# Nanobody changes against UPF0758 protein CT0611

A histidine on a helix, next to an aspartate and an arginine, marked the site addressed by this nanobody (VHH) on UPF0758 protein CT0611 from Chlorobaculum tepidum.

Target: MNLKVKGARDVFEYMKGRIPDETKEHLFVLFLSTKNQILRHETITIGTLTASLIHPREIFKAAIRESAHSIILVHNHPSGDVQPSNADKQVTSILKKAGDLLQIELLDHVIVGNNDWFSFRDHALL

Starting binder: QLQLVESGGGLVQAGGSLRLSCTASGSIDAMGWFRQGPGKEREFVASIDGDMGSTFYVDSVEGRFTISRDNAKNTLYLQMNSLKSEDTAVYYCAAQDYNYDYDYDHWGKGTRVTVSS

The two are predicted to dock like this:
């Protein structure tokens, strides 16, 4: 059964129990249907996020193969502090632009911590 | 239908403080304050989401403004300290019900803040 996502709380709840090693930073992409149902997720990177390690070609290749209408980025901060870094903002900007060009919208970027999250969309960064 | 009602605006001298309130007719996850100064486009000021109240501020107000909310009262607050003349604006409370299904937020009618030198 595919979960419909209405907002960042649903993304946070979806990721519970799905991060293999919470002591490491993971970046995931969620592929969404036209009805905002999660088709599946995929791990993009493990380790400290930098803009130079993000390859839009590979992310959107996967999105096209999944027939995704849109995507959501998710990553965890092992510290539990969910405030975005400059690298997080740069990655979001790059993938937003690529998504706009390909018409596979980046709906949100959600940073997850222990019992909290930060949504780029909810905080007007997206 | 969600309704947002702001209060607490007024005239204050530079360096002074005001506290804005926004009462929502229902519970929502993400709320924020926006403002529109004379002859300017509406701009983001501060937001809060999540159960633990993660916050974010535009650079020009960080350290001076504090956003908070009381979930039991469905009320959003903006404590504004060390006010400057450039803070003069109509302040709007906003909320998002359907973040991913719709492009619009619910908005209050605004409360005017005037900071005199």
């Amino acid at each position: 059964m595919n979960l419909k996502v209405k907002g960042a709380r649903d993304v946070f709840e979806y990721m519970k129990g799905r991060i293999p090693d919470e002591t490491k930073e993971h970046l995931f992409v969620l592929f969404l249907s036209t009805k905002n149902q999660i088709l599946r997720h995929e791990t993009i990177t493990i380790g400290t996020l930098t803009a130079s390690l993000i390859h839009p070609r590979e992310i959107f290749k996967a999105a096209i193969r999944e027939s995704a209408h849109s995507i959501i980025l998710v990553h965890n901060h092992p510290s539990g502090d969910v405030q975005p870094s400059n690298a997080d903002k740069q990655v979001t900007s790059i993938l937003k632009k690529a998504g706009d060009l390909l018409q596979i919208e980046l709906l949100d970027h959600v940073i997850v911590g222990n019992n909290d999250w930060f949504s780029f969309r909810d905080h007007a960064l997206l | 239908q969600l309704q947002l009602v702001e209060s607490g605006g007024g005239l204050v001298q530079a360096g002074g403080s005001l506290r804005l309130s926004c009462t929502a007719s229902g519970s929502i996850d993400a709320m924020g304050w926006f403002r529109q100064g004379p002859g300017k486009e509406r701009e983001f000021v501060a937001s809060i989401d999540g159960d633990m109240g993660s916050t974010f501020y535009v650079d020009s107000v960080e350290g001076r403004f504090t956003i908070s909310r009381d979930n039991a009262k469905n009320t959003l607050y903006l404590q504004m300290n060390s006010l400057k003349s450039e803070d003069t604006a109509v302040y709007y409370c906003a909320a998002q019900d359907y973040n991913y299904d719709y492009d619009y937020d619910h908005w209050g009618k605004g409360t005017r803040v005037t900071v005199s030198s």

All structures and binding effects were model predictions, and experiments might disagree. Residues were numbered sequentially along each chain, without an antibody scheme. Each mutant was made from the template, the best binder so far, and compared with it.

## 1. Tyrosine in place of Asn99

Binder Asn99 only grazed target Lys6. Tyrosine seemed to diminish predicted affinity and was dropped. The mutant had no reliable pose; a bulky ring may have crowded this loop.

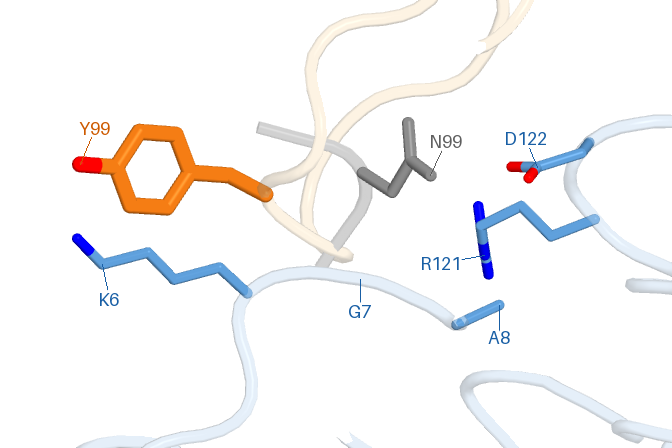
Tyrosine (orange) in place of Asn99 (gray), with target Lys6, Gly7, Ala8, Arg121 and Asp122 (blue). The close-ups each come from a single predicted structure, whose polar contacts are dashed; a bond that most other predictions lack is treated as absent in the text.

## 2. Histidine in place of Ala30

Binder Ala30 rested against target Asp122. Our calculations indicated that histidine disfavored complex formation, so alanine stayed. The mutant's placement was uncertain, perhaps because the ring lacked room.

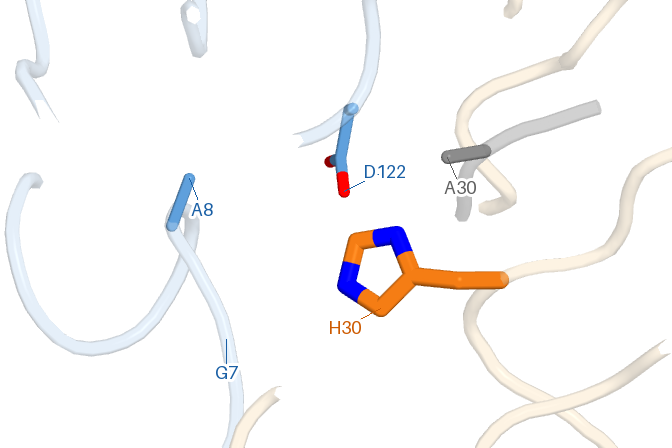
Histidine in place of Ala30, with target Gly7, Ala8 and Asp122.

## 3. Glycine in place of Asn99

Binder Asn99 still brushed target Lys6. The takeaway for glycine: predicted binding improved, and this mutant became the template.

The Gly99 backbone hydrogen-bonded to target Arg121. Elsewhere, binder Asp49 lost its hydrogen bond to target His123 and eased away from target Asp122, while binder Asp29 approached that like charge. Given the tyrosine result, position 99 probably benefited from being small and flexible.

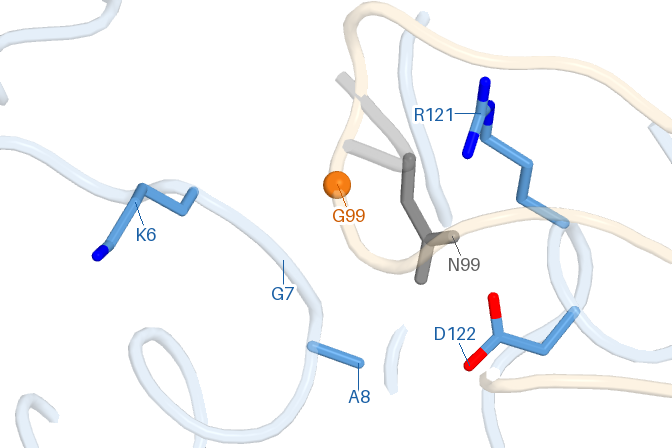
Glycine in place of Asn99, with target Lys6, Gly7, Ala8, Arg121 and Asp122.

## 4. Glycine in place of Ser47, arginine in place of Phe56

Binder Ser47 hydrogen-bonded to target His123, and Phe56 lay against target Pro84, Lys89, Phe118, His123 and Leu125. This mutant was predicted to bind far less strongly than the template and was discarded. No dependable pose emerged. Arginine plausibly suited neither the largely nonpolar patch nor its lysine, though either change could have been responsible.

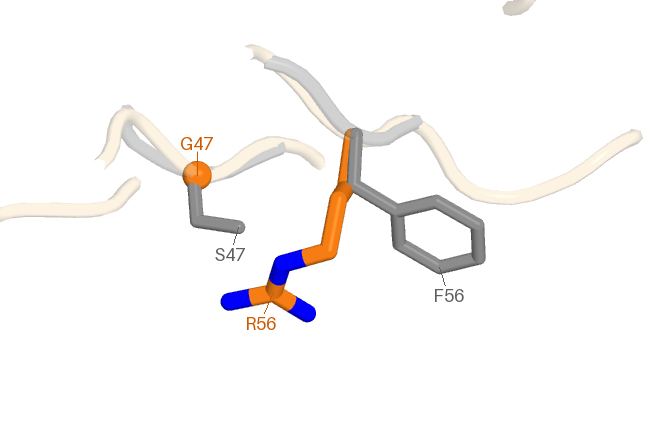
Glycine in place of Ser47 and arginine in place of Phe56, with the old binder overlaid on the new pose and no target residue nearby.

## 5. Valine in place of Phe56

Binder Phe56 covered the same target patch around Phe118. Valine seemed to diminish predicted affinity sharply, and the template stood. The complex could not be modelled confidently, but a short hydrophobic side chain probably could not span what the ring had.

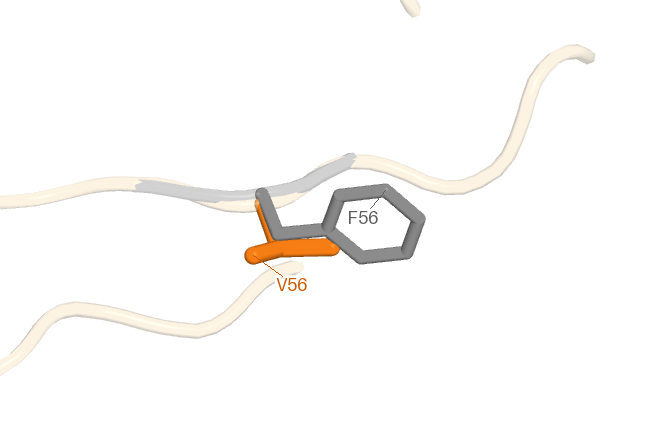
Valine in place of Phe56, with the old binder overlaid on the new pose and no target residue in range.

## 6. Threonine in place of Ile48, tyrosine in place of Phe56

Binder Ile48 scarcely reached target His123, while Phe56 occupied its patch. Our calculations indicated that the pair favored complex formation, and both entered the template.

Thr48 remained marginal. Tyr56 kept the ring contacts and added a hydrogen bond to target Lys89, and binder Tyr98 gained one to the backbone of target Asp10. The Tyr56 hydroxyl offered a plausible explanation, but neither change was tested alone.

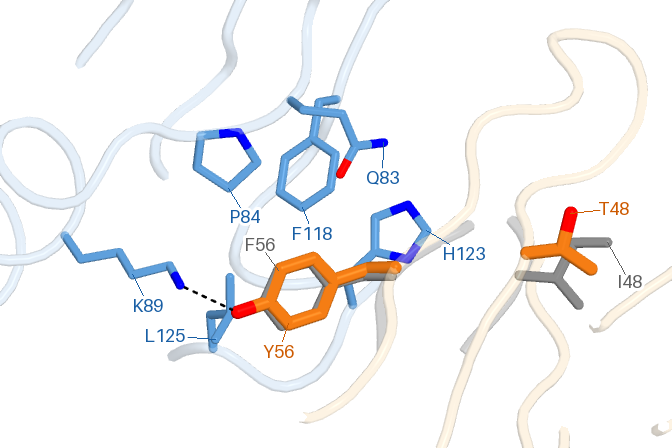
Threonine in place of Ile48 and tyrosine in place of Phe56, with target Gln83, Pro84, Lys89, Phe118, His123 and Leu125.

## 7. Phenylalanine in place of Tyr56, histidine in place of Tyr104

Binder Tyr56 hydrogen-bonded to target Lys89, and Tyr104 to the backbone of target Asp122. The takeaway: predicted binding deteriorated greatly, so both tyrosines stayed. The pose was unreliable. Losing those bonds may have mattered, but the two effects could not be separated.

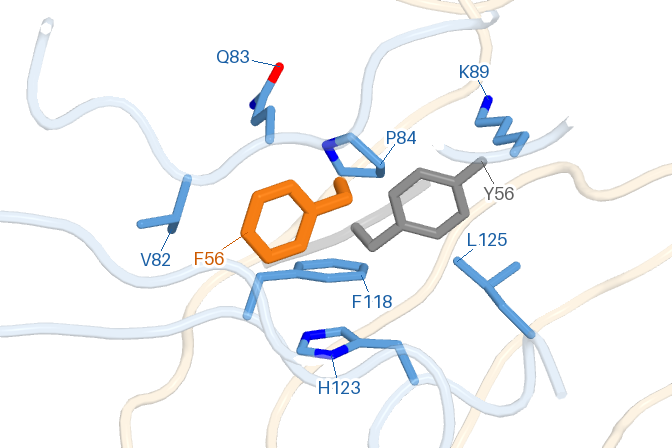
Phenylalanine in place of Tyr56, with target residues including Pro84, Lys89, Phe118 and His123.

## 8. Alanine in place of Ser47

Binder Ser47 touched and hydrogen-bonded to target His123. The alanine mutant seemed, in the model, to bind far less strongly than the template and was set aside. Although no trustworthy pose resulted, alanine lacked only the hydroxyl, suggesting that the hydrogen bond was important.

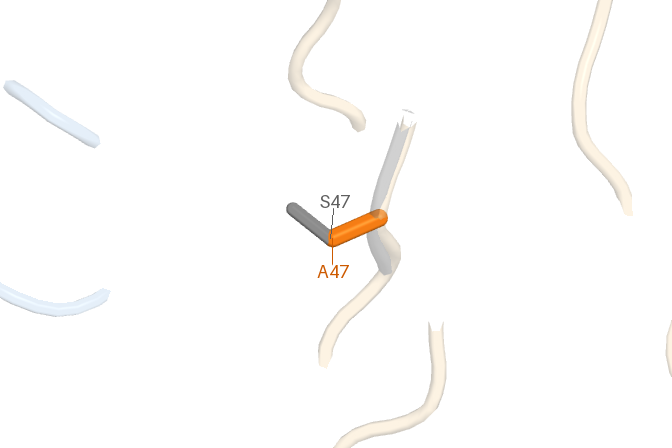
Alanine in place of Ser47, with the old binder overlaid on the new pose and no target residue nearby.

## 9. Threonine in place of Asp49

Binder Asp49 made only glancing contact with target Trp117, Asp122 and His123. Threonine seemed to enhance predicted affinity greatly and was carried forward.

Thr49 itself just skimmed target Asp122 and His123, but binder Gln96 gained hydrogen bonds to target Arg121 and Asp122. Removing a negative charge near the target's aspartate may have let the surfaces settle together.

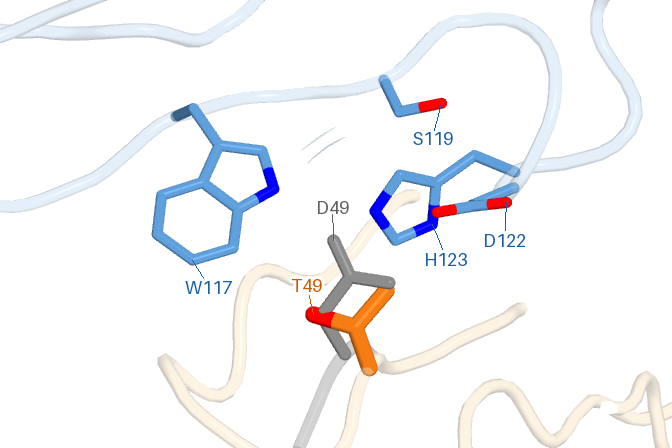
Threonine in place of Asp49, with target Trp117, Ser119, Asp122 and His123.

## 10. Glutamine in place of Tyr56, lysine in place of Tyr100

Binder Tyr56 covered the target's Phe118 patch. Binder Tyr100 nestled among target Val5, Lys6, Gly7, Ile72, Leu107, Asp108 and Arg121, hydrogen-bonding to the last two and to the Lys6 and Ala8 backbones. Our calculations indicated that the changes strongly disfavored complex formation, and neither was kept. No convincing pose remained, probably because two aromatic anchors went at once.

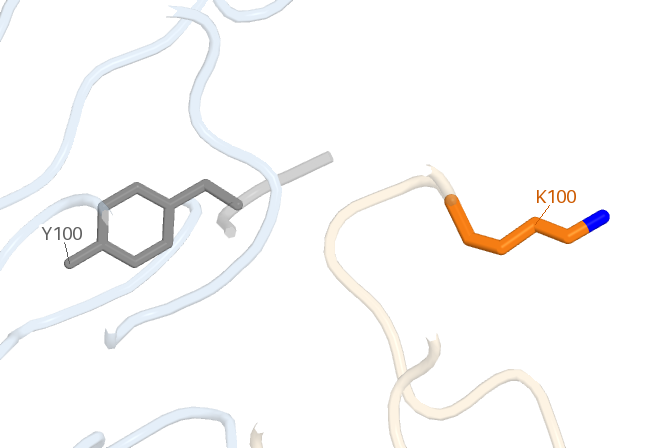
Lysine in place of Tyr100, with the old binder overlaid on the new pose and no target residue in range.

## 11. Arginine in place of Gln96, aspartate in place of Tyr102

Binder Gln96 hydrogen-bonded to target Arg121 and Asp122, and the Tyr102 backbone to that same arginine. The takeaway: predicted binding deteriorated steeply, leaving the template unchanged.

Binder Asp102 formed a salt bridge with target Arg121. Binder Arg96 bonded to the backbones of target Arg121 and Leu126 but sat near the former's positive charge, and binder Phe44 lost contact with target Ala124. These contacts did not clearly explain so large a loss.

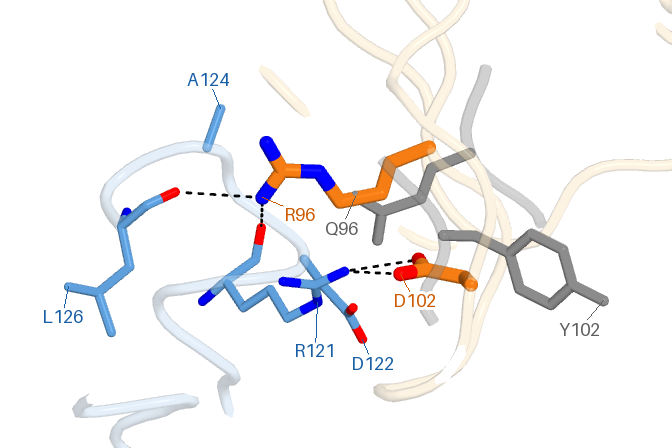
Arginine in place of Gln96 and aspartate in place of Tyr102, with target Arg121, Asp122, Ala124 and Leu126.

## 12. Glutamate in place of Tyr102

Binder Tyr102 held target Arg121 through a backbone hydrogen bond. The glutamate mutant was predicted to bind far less strongly than the template and was dropped. Its pose was uncertain. Together with mutant 11, this suggested that position 102 needed its ring or tolerated acids poorly, despite the nearby arginine.

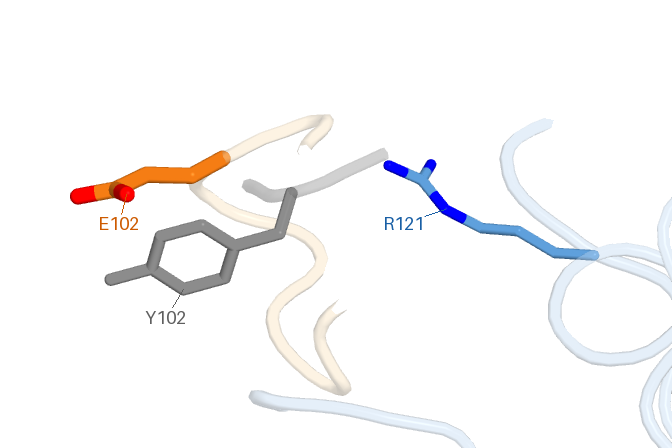
Glutamate in place of Tyr102, with target Arg121.

## 13. Tyrosine in place of Asp29, arginine in place of Gln96

Binder Asp29 lay near the like charge of target Asp122, while Gln96 bonded to target Arg121 and Asp122. The pair seemed to enhance predicted affinity and joined the template.

Tyr29 hydrogen-bonded to target Asp122, and both new side chains leaned against it. Arg96 bonded to the backbone of target Arg121 despite their like charges, while binder Asp103 lost its salt bridge there. Relief of acid repulsion may have helped, though neither change was isolated. Arg96 was evidently tolerable here, pointing toward Asp102 as the liability in mutant 11.

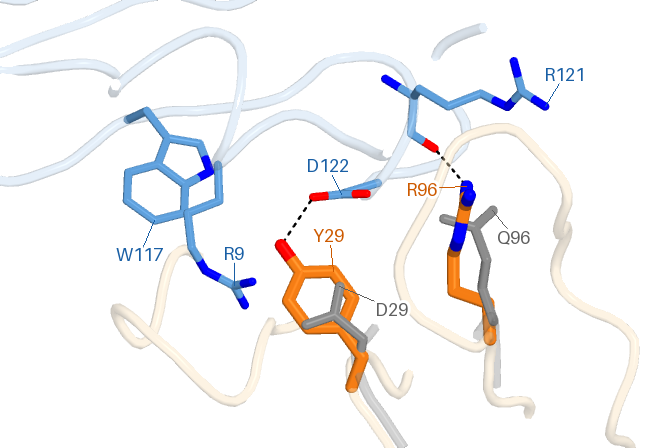
Tyrosine in place of Asp29 and arginine in place of Gln96, with target Arg9, Trp117, Arg121 and Asp122.

## 14. Glutamine in place of Ser47, isoleucine in place of Ser54

Both binder serines hydrogen-bonded to target His123. Our calculations indicated that the changes heavily disfavored complex formation, so the serines stayed. The binder could not be placed reliably; larger side chains likely disrupted the close polar fit around the histidine.

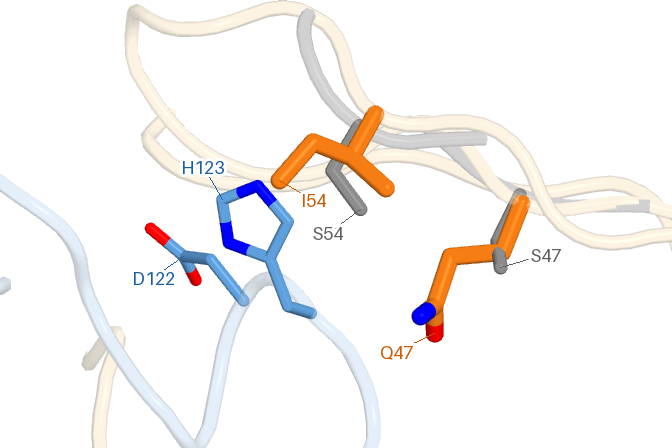
Glutamine in place of Ser47 and isoleucine in place of Ser54, with the old binder overlaid on the new pose beside target Asp122 and His123.

## The resulting design

Mutant 13 was the best overall: QLQLVESGGGLVQAGGSLRLSCTASGSIYAMGWFRQGPGKEREFVASTTGDMGSTYYVDSVEGRFTISRDNAKNTLYLQMNSLKSEDTAVYYCAARDYGYDYDYDHWGKGTRVTVSS

It carried Tyr29, Thr48, Thr49, Tyr56, Arg96 and Gly99, had a confidently modelled interface, and was predicted to bind far better than the start.

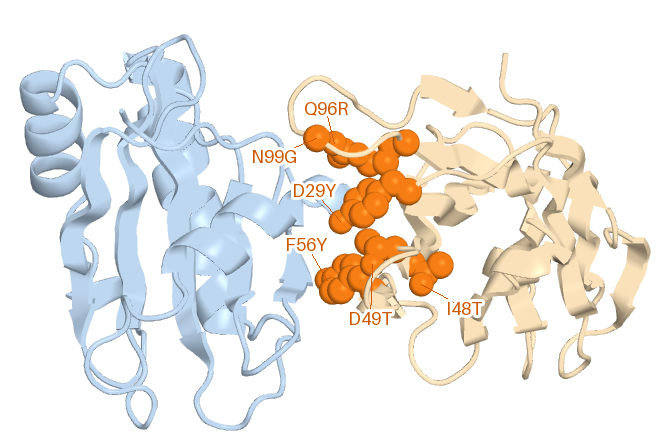
The whole final complex, with the target pale blue, the binder pale orange and side chains differing from the start as orange spheres.

## What the target wanted

The predictions favored aromatic binder residues on two target surfaces: Tyr56 on the patch around Phe118 and Lys89, and Tyr98 and Tyr100 along the stretch from Val5 to Asp10. They also favored small hydroxyl side chains, binder Ser47 and Ser54, at target His123. Binder Tyr29, Thr49, Arg96 and Tyr104 surrounded target Asp122, binder Asp51 paired with target Arg9, and glycine suited position 99.

On the binder, the predictions argued against bulky rings at 30 and 99, acids at 49 and 102 (and possibly 29), and giving up the hydroxyl at 47 or the ring at 56.